# Tuning a minibinder against a cupin domain protein

The starting design is a 79-residue minibinder that lays its second strand alongside the N-terminal strand of its target, a cupin type-2 domain-containing protein from unclassified Candidatus Omnitrophota.

Starting design: MSEEESVLAELRLVRNPDGTLSFSIALSEEAEDSLSDEQSSKLFRILVNALREGLEKGNIKSVQVKLEANGFSPHIEEN

Target: MRIYTASYRRTGRLVPKRKRGLRAGSVILRPGTSMPWHSTKEREELIIALAGRVHLDVEDAPGRRRQTVLSEGRCALLPPRTPHAVSNHSRRTARYLYVTGK

Predicted starting complex, target first:
Amino acid sequence: MRIYTASYRRTGRLVPKRKRGLRAGSVILRPGTSMPWHSTKEREELIIALAGRVHLDVEDAPGRRRQTVLSEGRCALLPPRTPHAVSNHSRRTARYLYVTGK
Amino acid sequence: MSEEESVLAELRLVRNPDGTLSFSIALSEEAEDSLSDEQSSKLFRILVNALREGLEKGNIKSVQVKLEANGFSPHIEEN
């Protein structure tokens, strides 16, 4: 078996790229930075806070937005076609895992 | 025979002593090259259910999820 470990030093995909199937990666957010708004498209997406704290903003209906705070070990599961953004409003570097599937 | 070679994929989420988490995924050659959409969806669903349940309990040291040729094999280690 080949083992892939989520990096705490760089943002990026965790496994080799694929057109289909499971996708996973990690994101490093320095203080005051964000992953800008984008959609889950046709996939569900699990987001897990690995280090620090992040704010997850989600558009759960047209024109309606909700915010959830994920501290270490907390997670959120996003439905398909869900616009969202992840922000680090803290003074610490934050890291989160994303895993998507269909 | 239930050998390690029957494992298609294995995900591991571990709570470190400092409270942060480490994540890894292990893939067999078959899974890396040819994991079907159905197998990938099953792995994702199993991971989601096991991780959410394990993390919600709050005292879990690690969560391990295996996708075998015949099904789901979750393992949860408590502190």
């Amino acid at each position: 078996m080949r083992i892939y470990t989520a990096s705490y030093r760089r943002t990026g995909r965790l496994v080799p790229k694929r057109k289909r199937g499971l996708r996973a990666g990690s994101v490093i957010l320095r203080p005051g930075t964000s992953m800008p708004w984008h959609s889950t498209k046709e996939r569900e997406e699990l987001i897990i806070a690995l280090a620090g704290r992040v704010h997850l903003d989600v558009e759960d209906a047209p024109g309606r937005r909700r915010q959830t705070v994920l501290s270490e070990g907390r997670c959120a599961l996003l439905p398909p076609r869900t616009p969202h953004a992840v922000s680090n409003h803290s003074r610490r570097t934050a890291r989160y895992l994303y895993v998507t599937g269909k | 025979m239930s050998e390690e070679e029957s494992v298609l994929a294995e995900l591991r989420l571990v709570r470190n002593p400092d409270g942060t988490l480490s994540f890894s995924i292990a893939l067999s050659e078959e899974a890396e090259d040819s994991l079907s959409d159905e197998q990938s969806s099953k792995l994702f669903r199993i991971l989601v259910n096991a991780l959410r349940e394990g993390l919600e309990k709050g005292n879990i040291k690690s969560v391990q999820v295996k996708l075998e040729a015949n099904g789901f094999s979750p393992h949860i280690e408590e502190n």

Binder Phe23, Ile25 and Leu27 form backbone hydrogen bonds with target Ala6, Tyr4 and Arg2. The binder's second helix covers a largely nonpolar surface that includes target Leu46, Ile48, Leu77 and Val99. All structures and binding effects here are computed, not measured.

Each step edits the parent sequence, meaning the best binder so far, so edited residues always belong to the binder.

## Step 1

Q: Asp18 grazes target Glu72, Leu21 contacts target Leu50, Glu72 and Gly73, and Arg52 rests on target Leu46 and Cys75. What do Asp18Lys, Leu21Ile and Arg52Met do together?

A: The predicted effect is strongly negative. Ile21 keeps its backbone bond to target Leu50 and adds one to Tyr8, but loses Glu72 and Gly73. Lys18 finds no lasting partner, while Met52 adds target Leu77. Isoleucine's branching near the backbone may fit poorly, though no edit is isolated.

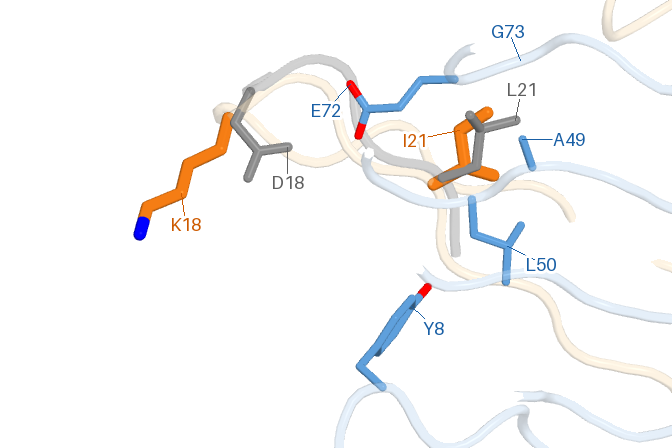
Leu21Ile and Asp18Lys near target Tyr8, Leu50, Glu72 and Gly73, with old side chains gray, new ones orange and target residues blue. In every panel, a dashed line is a polar contact in that particular model; the description keeps to bonds found in a majority of the models.

## Step 2

Q: Arg15 skims target Glu72 and Gly73, Glu32 bonds with target Arg2 and Tyr4, and Leu55 lies against target Ile48, Gly73 and Cys75. How do Arg15Gln, Glu32Phe and Leu55Phe fare?

A: The variant is predicted to bind far worse. It cannot be placed reliably, so its contacts are unknown. The aromatic rings may be too bulky for these sites.

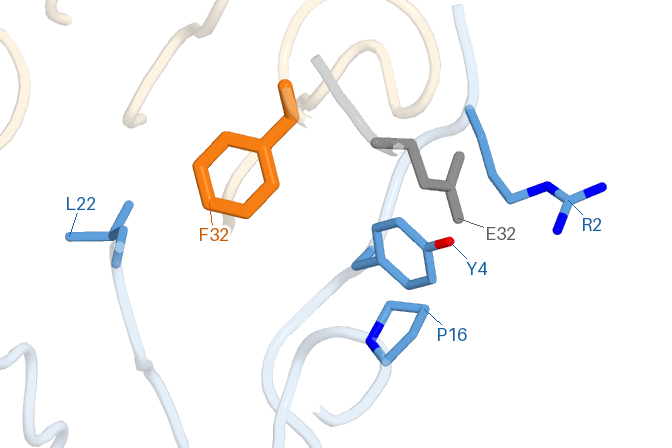
Glu32Phe, laid onto the earlier design's pose, near target Arg2, Tyr4, Pro16 and Leu22.

## Step 3

Q: Ala26 touches target Met1, Asp37 forms a salt bridge with target Arg20, and Arg52 meets target Leu46 and Cys75. What follows from Ala26Leu, Asp37Asn and Arg52Glu?

A: They come out far behind in the prediction, with no dependable binding arrangement. Neutralizing position 37 and putting a shorter, acidic side chain against a nonpolar patch are both plausible costs.

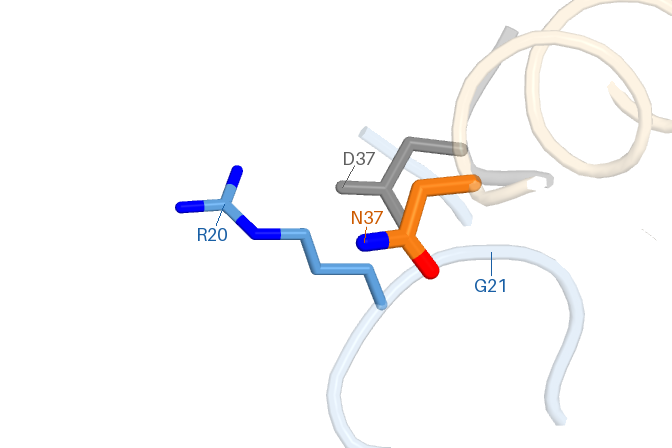
Asp37Asn beside target Arg20 and Gly21.

## Step 4

Q: Leu51, in the second helix, leans on target Leu46. What does Leu51Tyr do?

A: It is expected to reduce affinity. The tyrosine leaves target Leu46 and hydrogen-bonds to the backbone of Gly73, while the helix loses its polar links to target Arg20 and Lys102. The larger ring probably shifts the helix, costing more than the new bond returns.

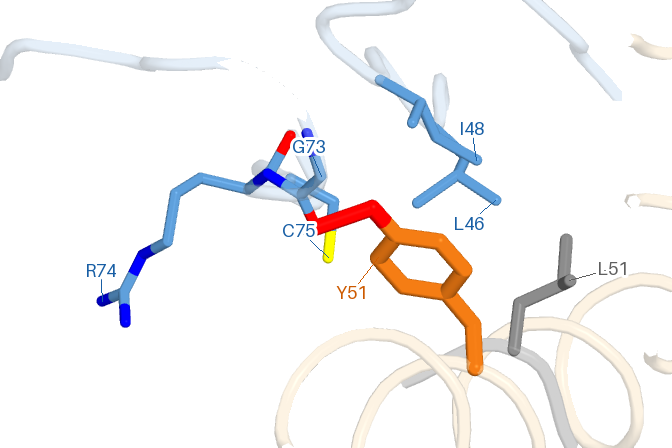
Leu51Tyr among target Leu46, Ile48, Gly73 and Cys75.

## Step 5

Q: Along the second strand, Leu21 contacts target Leu50, Glu72 and Gly73, Phe23 nestles against target Leu14 and Leu97, and Ala26 meets target Met1. What happens with Leu21Gln, Phe23Met and Ala26Gln?

A: Predicted binding is far worse, and the binder's position becomes uncertain. Trading leucine for a polar amide and a ring for a flexible chain may remove the strand's hydrophobic anchors.

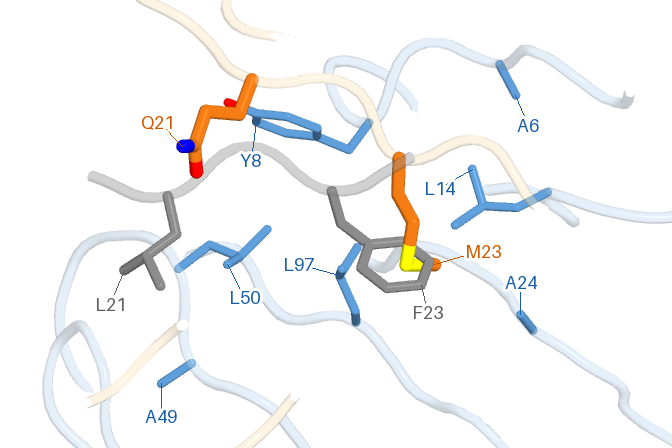
Phe23Met and Leu21Gln near target Ala6, Leu14, Leu50 and Leu97.

## Step 6

Q: Val7, in a loop, rests against target Met1. How does Val7Ala compare with the parent sequence?

A: It comes out behind in the prediction. Alanine hardly reaches target Met1, and several contacts elsewhere rearrange. Valine's extra carbons probably provide useful nonpolar contact at this edge of the interface.

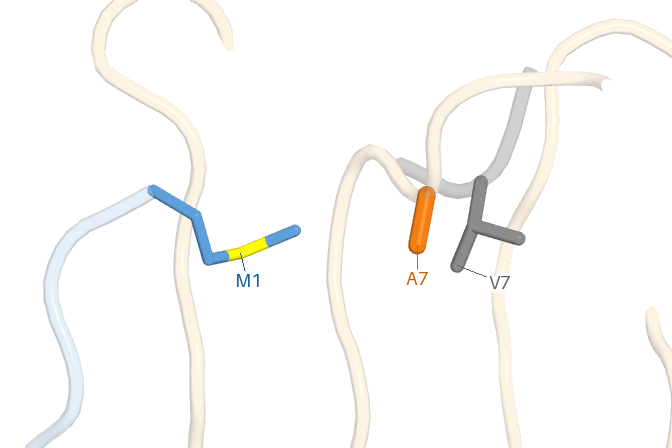
Val7Ala next to target Met1.

## Step 7

Q: Ser40, in the second helix, sits against target Gly21. What is the effect of Ser40Asn?

A: The predicted effect is positive, and this variant becomes the parent sequence. Asn40 still meets target Gly21, while binder Ile25 loses target Leu14. The larger amide may fill the space by the target loop more snugly, but the contacts offer no clear explanation.

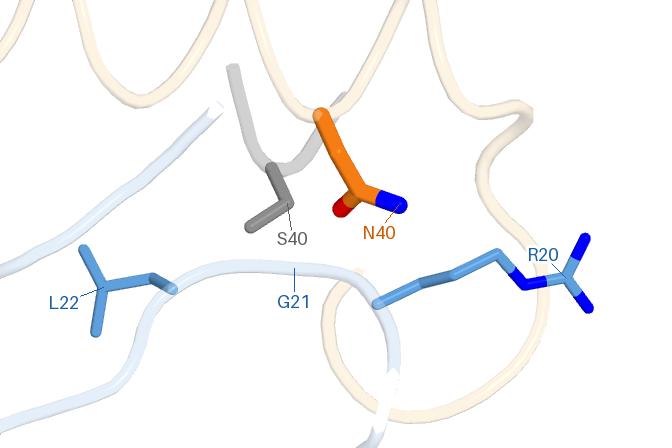
Ser40Asn beside target Arg20, Gly21 and Leu22.

## Step 8

Q: Leu8 brushes target Met1, Glu10 has no lasting target contact, and Ala26 now touches target Met1 and Ile3. What do Leu8Ala, Glu10Asp and Ala26Tyr bring?

A: The combination is predicted to bind worse. Tyr26 lies against target Arg2 and Ile3, binder Val7 loses target Met1, and binder Glu32 loses its hydrogen bond to target Tyr4. The ring may displace the target's N-terminus, or trimming Leu8 may loosen the binder's fold.

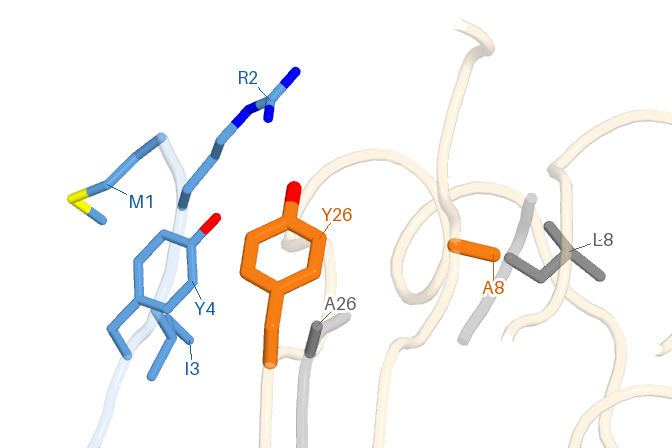
Ala26Tyr and Leu8Ala near target Met1, Arg2, Ile3 and Tyr4.

## Step 9

Q: Asn40 contacts target Gly21. Where does Asn40His leave the design?

A: Behind the parent sequence in the prediction. Histidine keeps target Gly21 and adds a hydrogen bond to Arg18, so the contacts do not explain the loss. Asparagine outperforms both serine and histidine, which suggests a preference for its intermediate size or its amide.

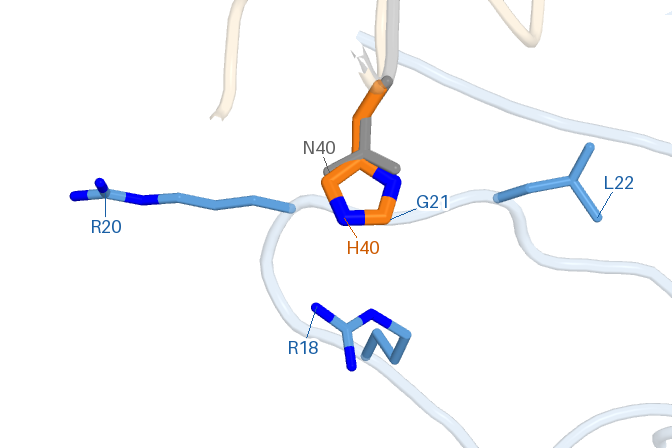
Asn40His near target Arg18, Arg20, Gly21 and Leu22.

## Step 10

Q: Ala26 lies against target Met1 and Ile3. What does removing its methyl group with Ala26Gly do?

A: Predicted binding is about the same, and the parent sequence stays. Glycine only skims target Met1, Arg2 and Ile3, so the methyl group seems to contribute little overall.

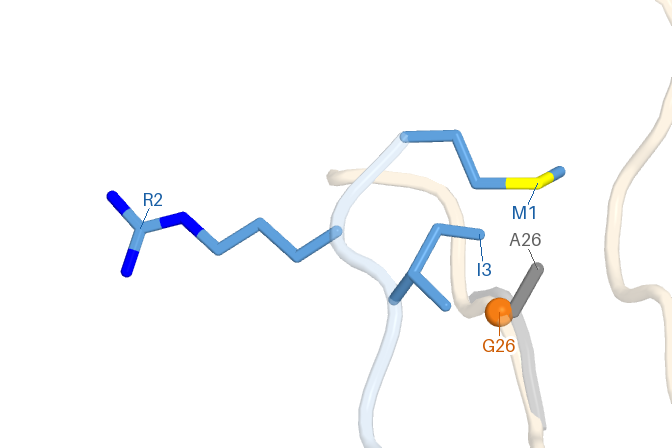
Ala26Gly alongside target Met1, Arg2 and Ile3.

## Step 11

Q: Ala26 meets target Met1 and Ile3, Phe44 covers target Glu44, Val99, Thr100 and Gly101, and Arg52 spans target Leu46, Cys75 and Leu77. How do Ala26Ile, Phe44Gln and Arg52Tyr fare?

A: They are expected to reduce affinity sharply, and no trustworthy complex emerges. Losing the broad nonpolar face of Phe44 is a likely cause, although added bulk at the other positions could also matter.

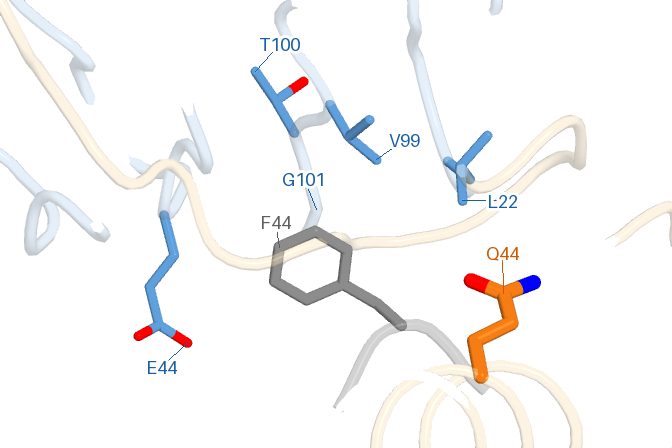
Phe44Gln, laid onto the earlier design's pose, near target Glu44, Val99, Thr100 and Gly101.

## Step 12

Q: Ile25 contacts target Tyr4 and Leu22, Glu32 now bonds with target Tyr4 and Arg18, and Arg52 spans target Leu46, Cys75 and Leu77. What comes of Ile25Tyr, Glu32Gln and Arg52Ala?

A: The predicted effect is large and negative, leaving the binding geometry unresolved. Tyrosine may crowd the paired strands, glutamine cannot form a salt bridge, and alanine lacks arginine's long carbon chain. Their contributions cannot be separated.

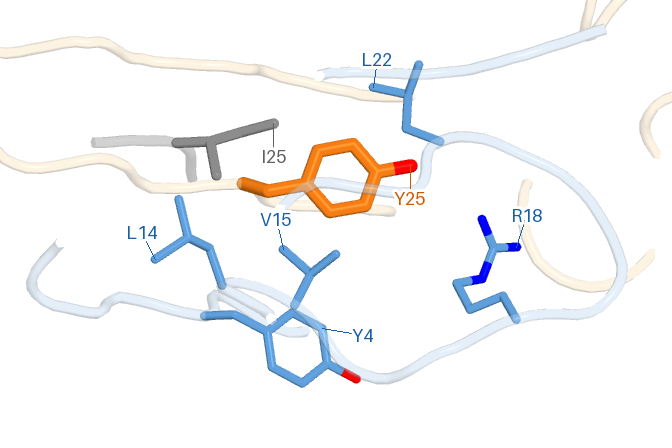
Ile25Tyr among target Tyr4, Leu14, Val15 and Leu22.

## Step 13

Q: Glu29 in the first helix, Gly54 in the second and Val63 in the third strand all lack lasting target contacts. What do Glu29Asp, Gly54Ser and Val63Ile do?

A: The variant is predicted to bind better, and all three edits join the parent sequence. None of the new residues engages the target consistently, so any explanation is indirect. Replacing a flexible helical glycine or enlarging a valine might steady the binder's own fold.

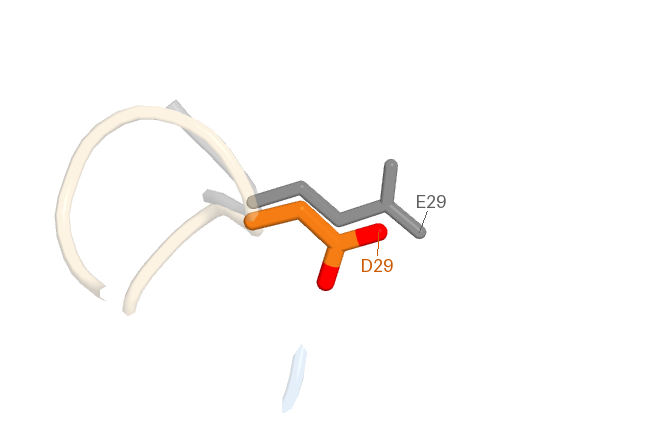
Glu29Asp, with no target residue close enough to be drawn.

## Step 14

Q: Thr20 touches target Ala51, Ser22 hydrogen-bonds to target Tyr8, and Leu27 contacts target Val15 and the backbone of Arg2. What is the result of Thr20Glu, Ser22Lys and Leu27Val?

A: The design falls far behind in the prediction. Glu20 gains a salt bridge with target Arg95, but Lys22 only grazes target Tyr8 and Val27 moves to target Leu22. Backbone bonds to target Arg2 and Leu50 vanish, suggesting that the strand loosens at both ends and new salt bridges cannot compensate.

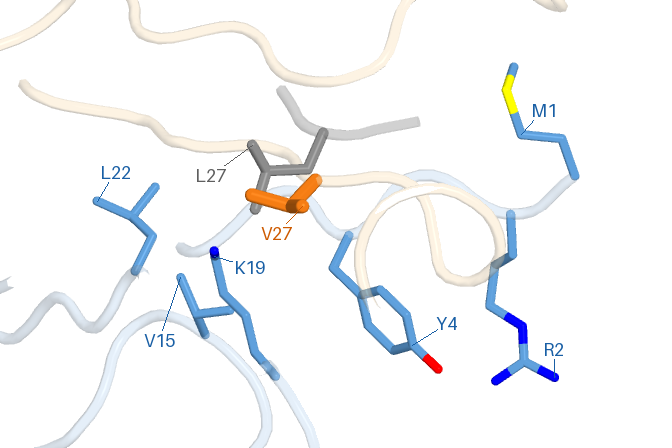
Leu27Val near target Arg2, Tyr4, Val15 and Leu22.

## Step 15

Q: Ala26 still touches target Met1 and Ile3. How does Ala26Gly behave in the current parent sequence?

A: The predicted effect is again about neutral, and the edit is not kept. Glycine makes only glancing contact with target Met1, Arg2 and Ile3, and binder Leu21 loses target Glu72 at no evident cost.

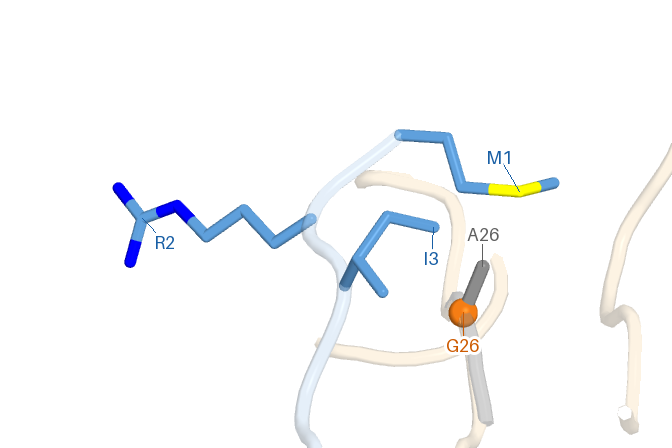
Ala26Gly next to target Met1, Arg2 and Ile3.

## Step 16

Q: Glu10 now brushes target Met1, Ala26 touches target Met1 and Ile3, and Glu32 rests on and hydrogen-bonds to target Tyr4. What happens with Glu10Val, Ala26Gly and Glu32Leu?

A: Together they are expected to enhance affinity, and all are carried forward. Val10 settles against target Met1, Leu32 lies along target Arg2 and Arg18 with a backbone hydrogen bond to the latter, and Gly26 makes little contact. Since Ala26Gly alone is neutral, the gain probably comes from one or both new nonpolar side chains, which can pair with methionine and the carbon stems of arginines.

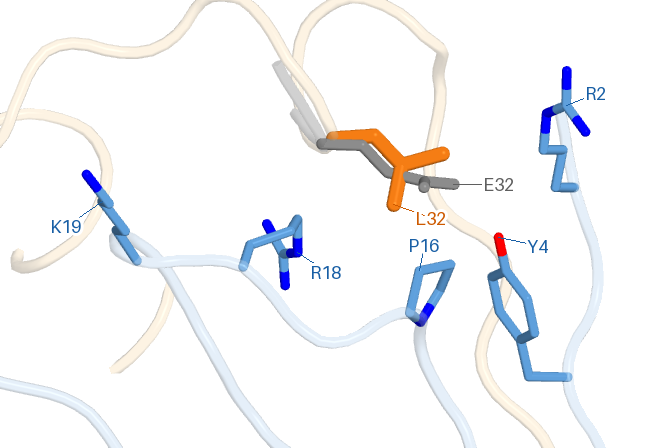
Glu32Leu near target Arg2, Tyr4, Pro16 and Arg18.

## Step 17

Q: Leu55, in the second helix, fits against target Ile48, Gly73 and Cys75. What does Leu55Phe do alone?

A: It is predicted to bind far worse and is dropped. Phe55 holds no lasting target contact, and binder Leu51 and Arg52 both lose target Leu46. The ring apparently cannot fit where leucine does and shifts the helix, which may also help explain step 2.

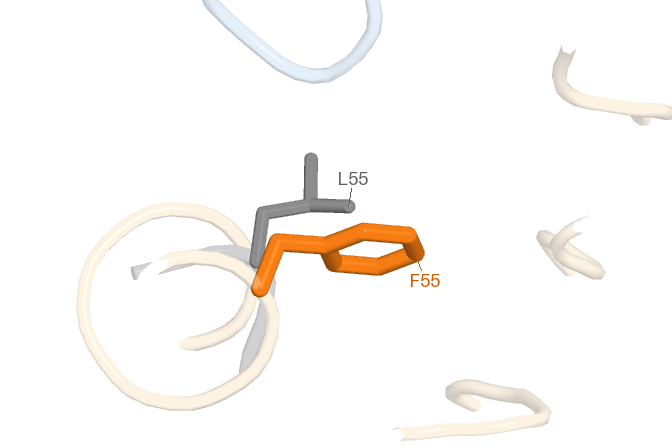
Leu55Phe, with the old binder laid onto the new pose and no target residue close enough to be drawn.

## What this target wants from a binder

The best design comes from step 16 and is predicted to bind far better than the start, with a confidently modelled interface. It carries Glu10Val, Ala26Gly, Glu29Asp, Glu32Leu, Ser40Asn, Gly54Ser and Val63Ile.

Final design: MSEEESVLAVLRLVRNPDGTLSFSIGLSDEALDSLSDEQNSKLFRILVNALRESLEKGNIKSIQVKLEANGFSPHIEEN

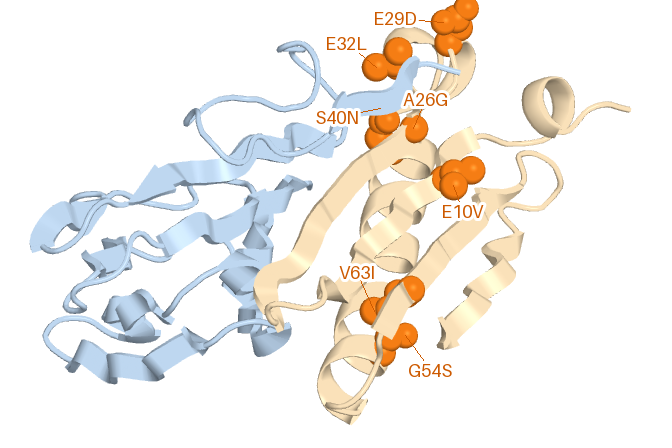
The final complex, with the target pale blue, the binder pale orange and side chains that differ from the start as orange spheres.

The predictions favor a binder strand held by backbone bonds at Leu21, Phe23, Ile25 and Leu27, each with a hydrophobic side chain against the target. Position 26 accepts alanine or glycine. Binder Val7 and Val10 cover target Met1, and binder Leu32 lies against target arginines.

On the binder's second helix, the favored pattern is aromatic Phe44, aliphatic Val48, Leu51 and Leu55, long-chained Arg52, and asparagine at 40. Around this core, the final model pairs binder Asp29, Asp37 and Arg45 with target Arg2, Arg20 and Glu44, respectively.

Single edits argue against tyrosine at binder position 51, phenylalanine at 55, histidine at 40 and alanine at 7. Combined edits suggest, less directly, leaving the strand's hydrophobic anchors, Phe44 and Arg52 intact. Overall, the predictions favor preserving strand pairing and a close nonpolar fit over adding a hydrogen bond or salt bridge at their expense.